# Side-chain choices in a minibinder against ApaG

The target was protein ApaG from Gammaproteobacteria.

Target sequence: MNQVNKVDITVETQYLKNQIPGKDKYAFAYKISIHNNGQQSVQLLNRYWLITDGNGEKTEVQGAGVIGEQPHIQIGDSFQYTSGAVLDTPVGTMQGYYEMQREDGERFQAEINVFSLAVPNAVN

Starting binder sequence: SAKELFKSLIAQGKSDEELRQTFFSIIKDLYLKGEPLSKIEETIKEIKAGGFNQNAVFDLVKLMQKYFGESEDPRARRVFAIFIKVYVDYP

Folding the sequences together gives this model.
């Protein structure tokens, strides 16, 4: 069972202390690392995010590319970028997918497994 | 200019770590000299325009957070907020 479209996605997160001096908003940075372990080069075309806060409220984000780019990722190469999110609660989650296109033109979804965003000490 | 400096450092093949430390040193020096936030913001934008590597941004965020974002000095926290506004898009 060899997967032609093997794209490995990993995430690091960082709470951004004191970024929103108002009340009840919590900012985070996250780094996405996308590694192409497949059998063709791919281009990242679109992104989809489902963001769930600590109250269970959901926000969807969809758009072209990431950080204003639709990178081409060669076999064995990685693309990394940093972006941010703001939650109404000190904890929450993000999940989604990238829509990718192989060099042969076929599109597929590269899944982004759910990950947590949390203020340190918010879950004592 | 900070833009031309970073273009040159990138052309020389400087590592992501070297670029990150140079960025941090420049902003820290301006902050310690008491430069206005507008000058610091201009400098941050100039460095970005010079082509700072995107894959180095996250570790730079962590470094800037440690020194500026976690500071008890409100002006330092404003420096960090400016940096985030310029370098970190939201989803």
């Amino acid at each position: 069972m060899n997967q032609v479209n093997k794209v490995d996605i990993t995430v690091e997160t960082q709470y951004l202390k004191n970024q929103i001096p108002g009340k009840d908003k919590y900012a985070f940075a996250y780094k996405i690392s996308i590694h192409n372990n497949g059998q063709q080069s791919v281009q990242l075309l679109n992104r989809y995010w489902l963001i769930t806060d600590g109250n269970g409220e959901k926000t969807e984000v969809q758009g072209a590319g990431v950080i204003g780019e639709q990178p081409h990722i060669q076999i064995g190469d990685s693309f990394q970028y940093t972006s941010g999110a703001v939650l109404d609660t000190p904890v929450g989650t993000m999940q989604g997918y990238y829509e990718m296109q192989r060099e042969d033109g076929e599109r597929f979804q590269a899944e982004i497994n759910v990950f947590s965003l949390a203020v340190p000490n918010a879950v004592n | 200019s900070a833009k031309e400096l970073f273009k040159s450092l990138i052309a020389q093949g400087k590592s992501d770590e070297e670029l990150r430390q140079t960025f941090f040193s420049i902003i820290k020096d301006l902050y310690l000299k008491g430069e206005p936030l507008s000058k610091i913001e201009e400098t941050i934008k100039e460095i970005k325009a010079g082509g700072f590597n995107q894959n180095a941004v996250f570790d730079l965020v962590k470094l800037m957070q440690k020194y500026f974002g976690e500071s008890e000095d409100p002006r330092a926290r404003r420096v960090f907020a400016i940096f985030i506004k310029v370098y970190v898009d939201y989803p």

Every structure here was computed, and every effect on binding is a prediction rather than a measurement.

## 1. G69T

Binder G69, in helix 4, made a hydrogen bond through its backbone to target N18. Replacing it with threonine left predicted binding about the same. T69 had no stable contact with the target, which suggested that the bond was dispensable. The starting design remained the parent sequence, on which the next variant was built.

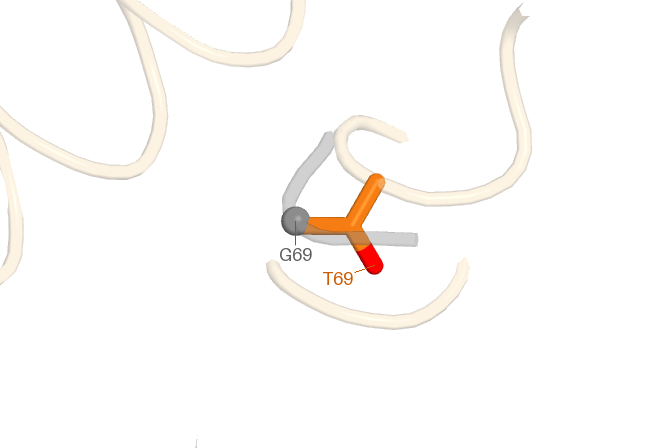
The binder's G69T edit, with no target residue near enough to draw; close-ups show the old side chain in gray, the new in orange and target residues in blue. Each close-up shows one of several predicted models, with close polar atoms joined by dashes; the discussion ignores those that don't recur across predictions.

## 2. Q54H and V88I

Binder Q54, in helix 4, lay against target I67 and Y81 and hydrogen-bonded to the backbone of target T82. V88, in the binder's terminal loop, touched target S83. With both edits, the modelled interface was neither better nor worse, and neither was kept. I88 still met target S83, while H54 retained only target I67, so glutamine's other contacts appeared not to be essential.

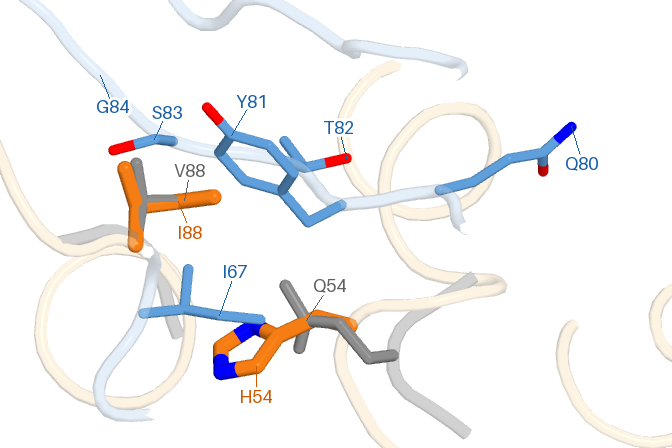
Binder edits Q54H and V88I, with target I67, Y81, T82 and S83.

## 3. Q54N

This edit shortened the binder's amide side chain beside target I67, Y81 and T82 by one carbon. Predicted binding hardly changed, and Q54 stayed. N54 touched all three residues and preserved the bond to the target T82 backbone, so the shorter amide seemed able to do the same job.

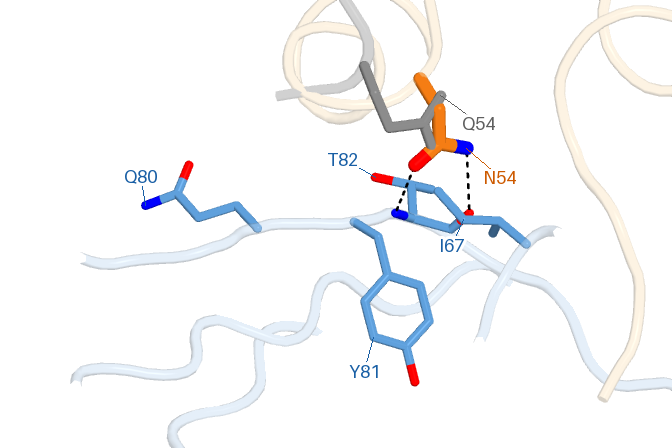
Binder edit Q54N, with target I67, Q80, Y81 and T82.

## 4. Q54F

Phenylalanine replaced the same binder glutamine, putting an aromatic ring where an amide had met target I67, Y81 and T82. The variant was predicted to bind more weakly and was set aside. F54 touched target I67 and E69, giving up Y81 and the hydrogen bond. Histidine had lost those too without evident cost, so the likelier problem was a larger, nonpolar ring beside an acidic target residue.

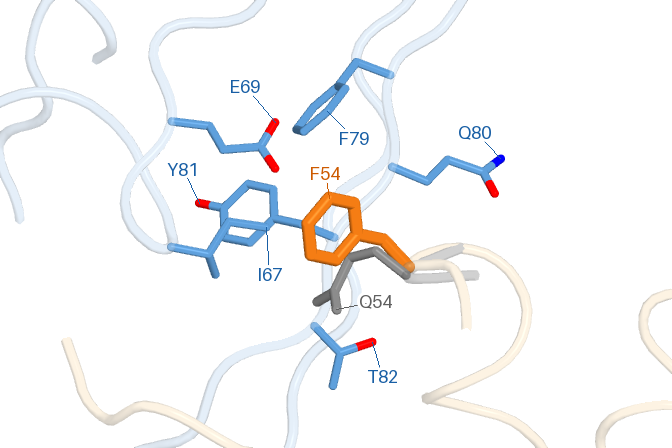
Binder edit Q54F, with target I67, E69, Y81 and T82.

## 5. F58N and R77L

Binder F58, in helix 4, rested across target strand residues E12, T13, Q14, A29, Y30 and K31, and its backbone bonded to target T82. Binder R77, in helix 5, touched target N18. Together the edits were predicted to weaken binding greatly, and both were dropped. The binder could no longer be placed reliably on the target. A small amide probably could not replace the ring's broad packing, although R77L may have contributed.

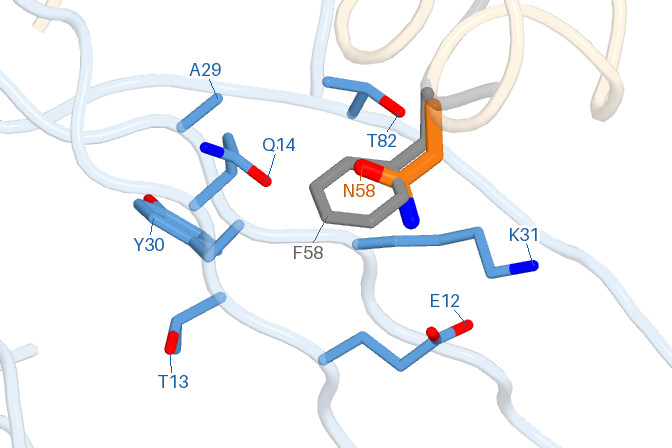
Binder edit F58N, with the variant overlaid on the parent's pose beside target E12, Q14, Y30 and K31.

## 6. D89P

In the binder's terminal loop, D89 used its backbone to hydrogen-bond to target S83 and to the backbone of target G84. The modelled interface improved with proline, and D89P entered the parent sequence. P89 kept both bonds and added contact with target I67; binder V88 gained target T82, while binder Y90 lost target G84. Proline restricts backbone rotation and may have held the loop in a shape suited to the target strand.

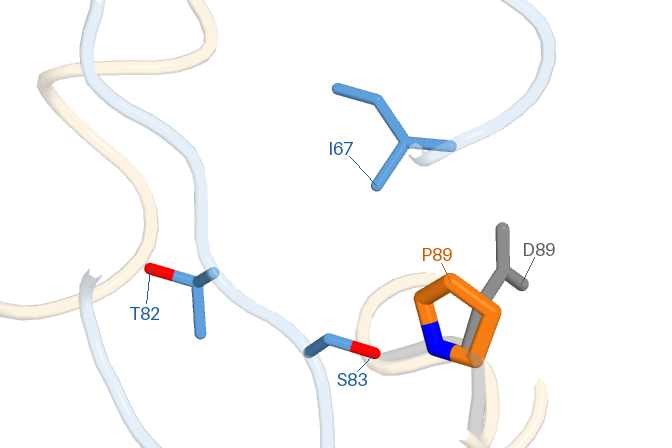
Binder edit D89P, with target I67, T82 and S83.

## 7. Q65R and I84T

In the new parent, Q65 of binder helix 4 touched target L16 and bonded to the backbones of target Y15 and K17. I84 of binder helix 5 lay against target L16 and Q19. The variant was predicted to bind more tightly, and both edits were carried forward.

R65 stayed against target L16 but bonded to target Q14 instead, while T84 touched and bonded to target Q19. Among other shifts, binder F58 gained a backbone bond to target Q14, binder V61 reached that residue too, and binder P89 lost target I67. Pairing with the two target glutamines plausibly helped, but neither edit could be credited alone.

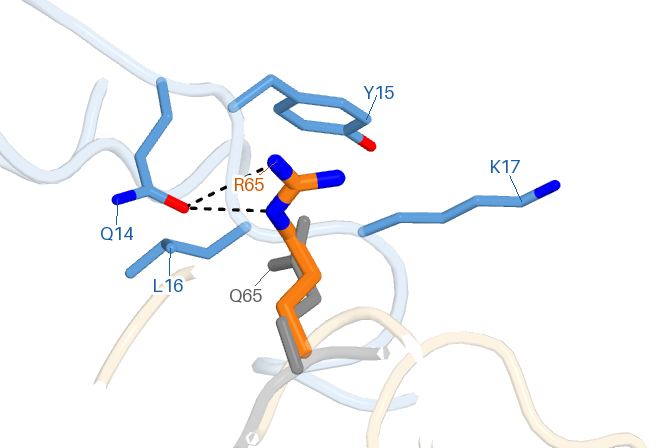
Binder edit Q65R, with target Q14, Y15, L16 and K17.

## 8. F58V and V88M

Binder F58 still covered the target strands around Q14 and Y30, and binder V88 touched target S83. With valine and methionine in their places, the modelled interface deteriorated sharply, so the parent sequence stood. No dependable binding arrangement emerged. Both variants lacking F58 had behaved this way, suggesting that even a hydrophobic replacement needed the ring's size, though each carried a second edit.

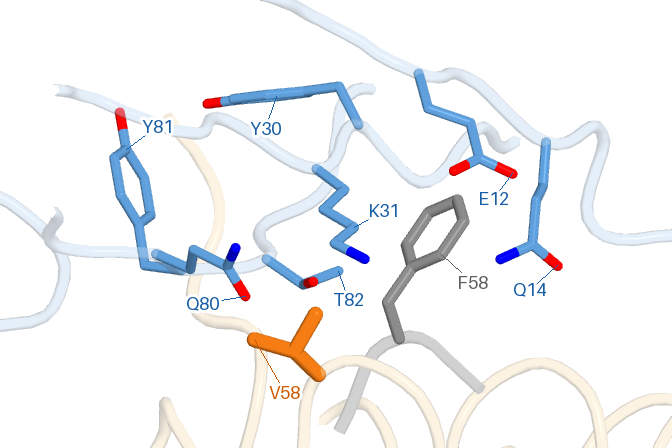
Binder edit F58V, with target E12, Q14, Y30, K31 and T82.

## 9. V57L and R65Q

Binder V57, in helix 4, sat against target T82, while binder R65 bonded to target Q14 and touched L16. Enlarging the first and restoring glutamine at the second was predicted to weaken binding, and neither edit was retained. L57 still met target T82, and Q65 returned to the target Y15 and K17 backbones. Binder K62 gained target Q14, but binder V61 lost it and binder F58 lost both backbone bonds. Disruption around Q14 was a plausible cause, though leucine's bulk could also have mattered.

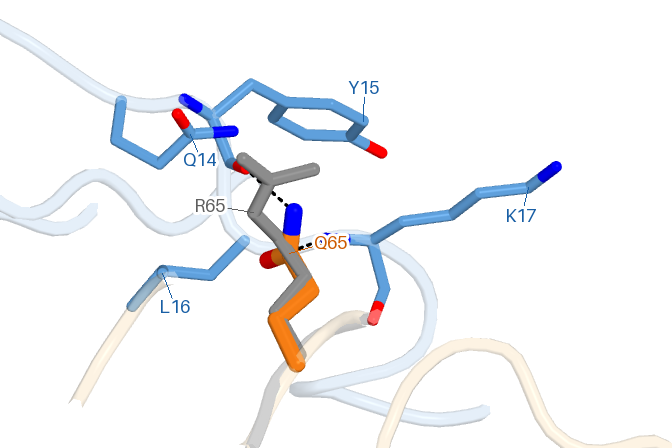
Binder edit R65Q, with target Q14, Y15, L16 and K17.

## 10. V57S

Here the binder valine against target T82 became a small, polar serine. This variant was predicted to bind much more weakly, and V57 stayed. S57 only grazed target T82, and binder Q54 lost its bond to that residue's backbone. Since that bond had seemed dispensable earlier, the loss of valine's nonpolar packing was the likelier cause.

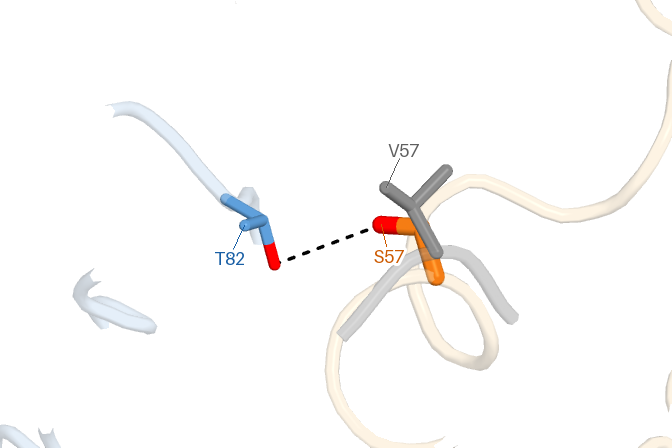
Binder edit V57S, with target T82.

## 11. F80L

F80, in binder helix 5, leaned on target loop residues L16 and Q19. The modelled interface deteriorated with leucine, and the edit was discarded. L80 reached only target Q19, and binder E70 lost contact with target K17. Leucine was hydrophobic but apparently too small to span the same stretch of loop.

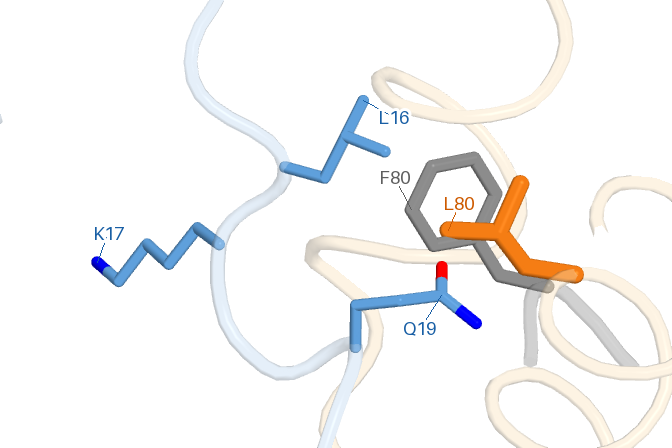
Binder edit F80L, with target L16, K17 and Q19.

## 12. Y90G

Y90, in the binder's terminal loop, bonded to target Q19 and lay along target G84, A85 and V86. Removing its side chain was predicted to strengthen binding, and Y90G joined the parent sequence. G90 merely brushed target S83 and G84, and binder P91 lost target A85, so the contacts did not explain the gain. Glycine may have eased backbone strain between two prolines.

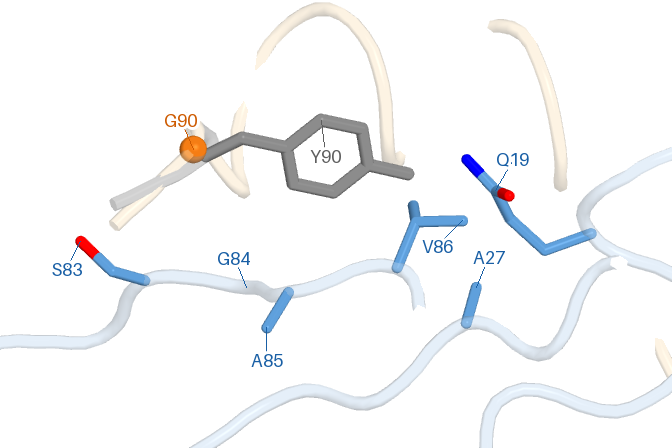
Binder edit Y90G, with target Q19, S83, G84, A85 and V86.

## 13. P91D

The binder's C-terminal P91 rested on target I51 and bonded through its backbone to target R47. Aspartate was predicted to weaken binding severely and was not adopted. D91 formed a salt bridge with target R47 and a backbone bond with target G84, but left I51. These polar gains probably could not repay the loss of proline's nonpolar contact and rigidity.

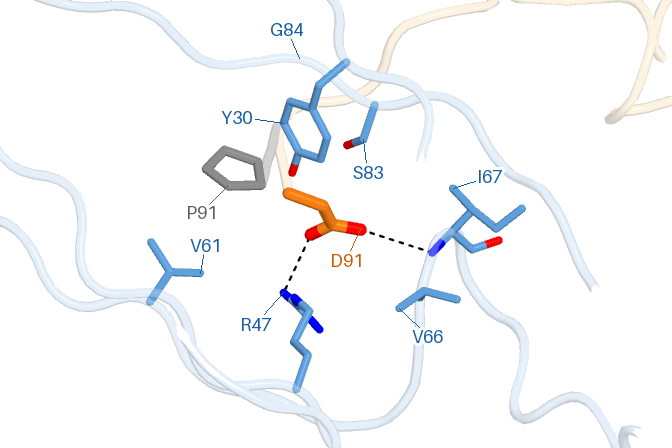
Binder edit P91D, with target R47, S83 and G84.

## 14. P91F

A large aromatic side chain replaced the binder proline beside target I51 and R47. The variant was predicted to bind more weakly, so P91 remained. F91 lay elsewhere, against target L16, Q19, A27, G84 and V86. As with aspartate, the I51 contact was gone, suggesting that holding this spot mattered more than gathering other contacts.

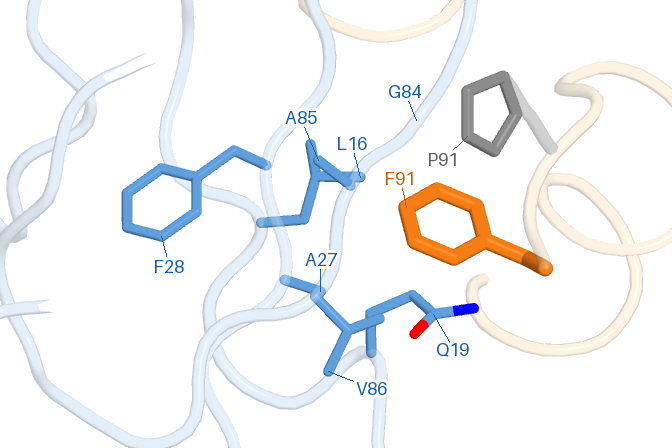
Binder edit P91F, with the old binder overlaid on the new pose beside target L16, Q19, A27, G84 and V86.

## 15. R65W

Binder R65, which bonded to target Q14 and touched L16, was changed to tryptophan. The modelled interface deteriorated, and arginine was retained. W65 lay against target Q14, L16 and K17 and bonded to the K17 backbone rather than to Q14. As with glutamine here, binder F58 lacked its bond to target Q14 and binder V61 no longer reached it. This single edit supported the idea that arginine organized the contacts around Q14.

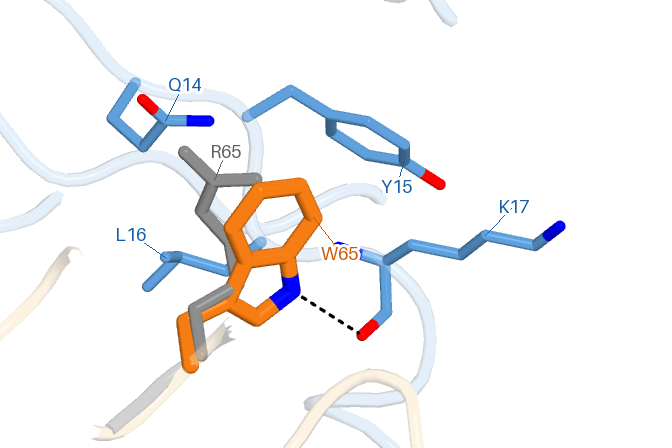
Binder edit R65W, with target Q14, Y15, L16 and K17.

## 16. S71H

S71, in a binder loop, made only glancing contact with target N18. Histidine left predicted binding essentially unchanged, and the parent sequence was kept. H71 found no consistent target partner, and binder E70 lost target K17, suggesting that this edge contributed little.

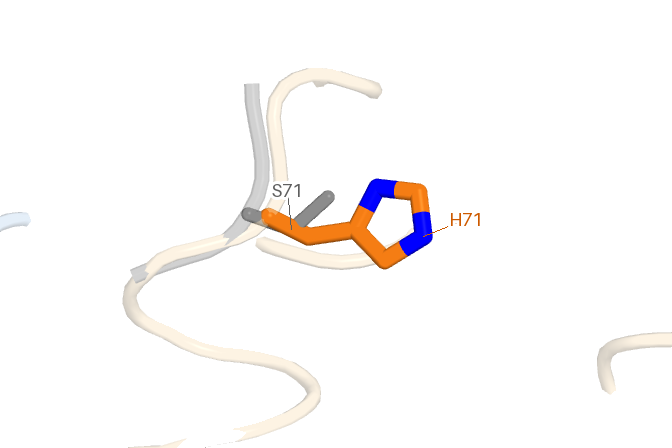
Binder edit S71H, with no target residue near enough to draw.

## What the predictions favor

The best design carried Q65R, I84T, D89P and Y90G. It was predicted to bind far more tightly than the starting design, and its interface was modelled with confidence.

Final binder sequence: SAKELFKSLIAQGKSDEELRQTFFSIIKDLYLKGEPLSKIEETIKEIKAGGFNQNAVFDLVKLMRKYFGESEDPRARRVFAIFTKVYVPGP

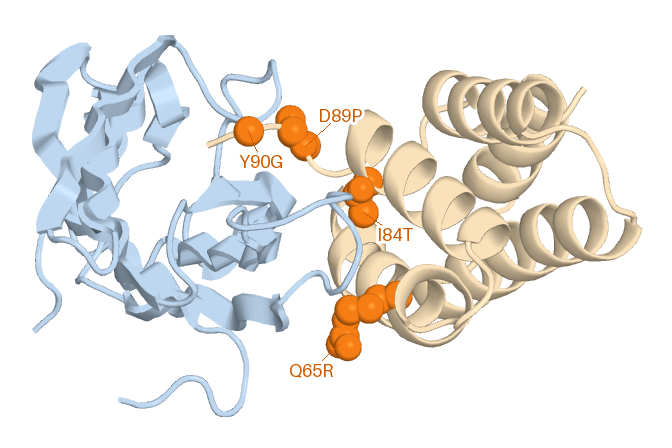
The whole final complex, with the target in pale blue, the binder in pale orange and side chains that differ from the start as orange spheres.

On binder helix 4, the predictions favor a broad aromatic ring at 58 across the target strands, a compact nonpolar side chain at 57 against target T82, and arginine at 65 bonding to target Q14. On helix 5, they favor F80 spanning target L16 and Q19, with a small hydrogen-bonding residue such as T84 beside Q19. The evidence for binder positions 58 and 84 came only from paired edits. The binder's tail fared best with P89 bonding to the target G84 backbone, glycine at 90 and P91 on target I51.

Binder positions 69 and 71 tolerated the edits tried, and 54 accepted other polar residues. The predictions argue against phenylalanine at 54, smaller side chains at 57, 58 or 80, tryptophan at 65, and trading the terminal proline for an acidic or aromatic residue, even when that brings new contacts.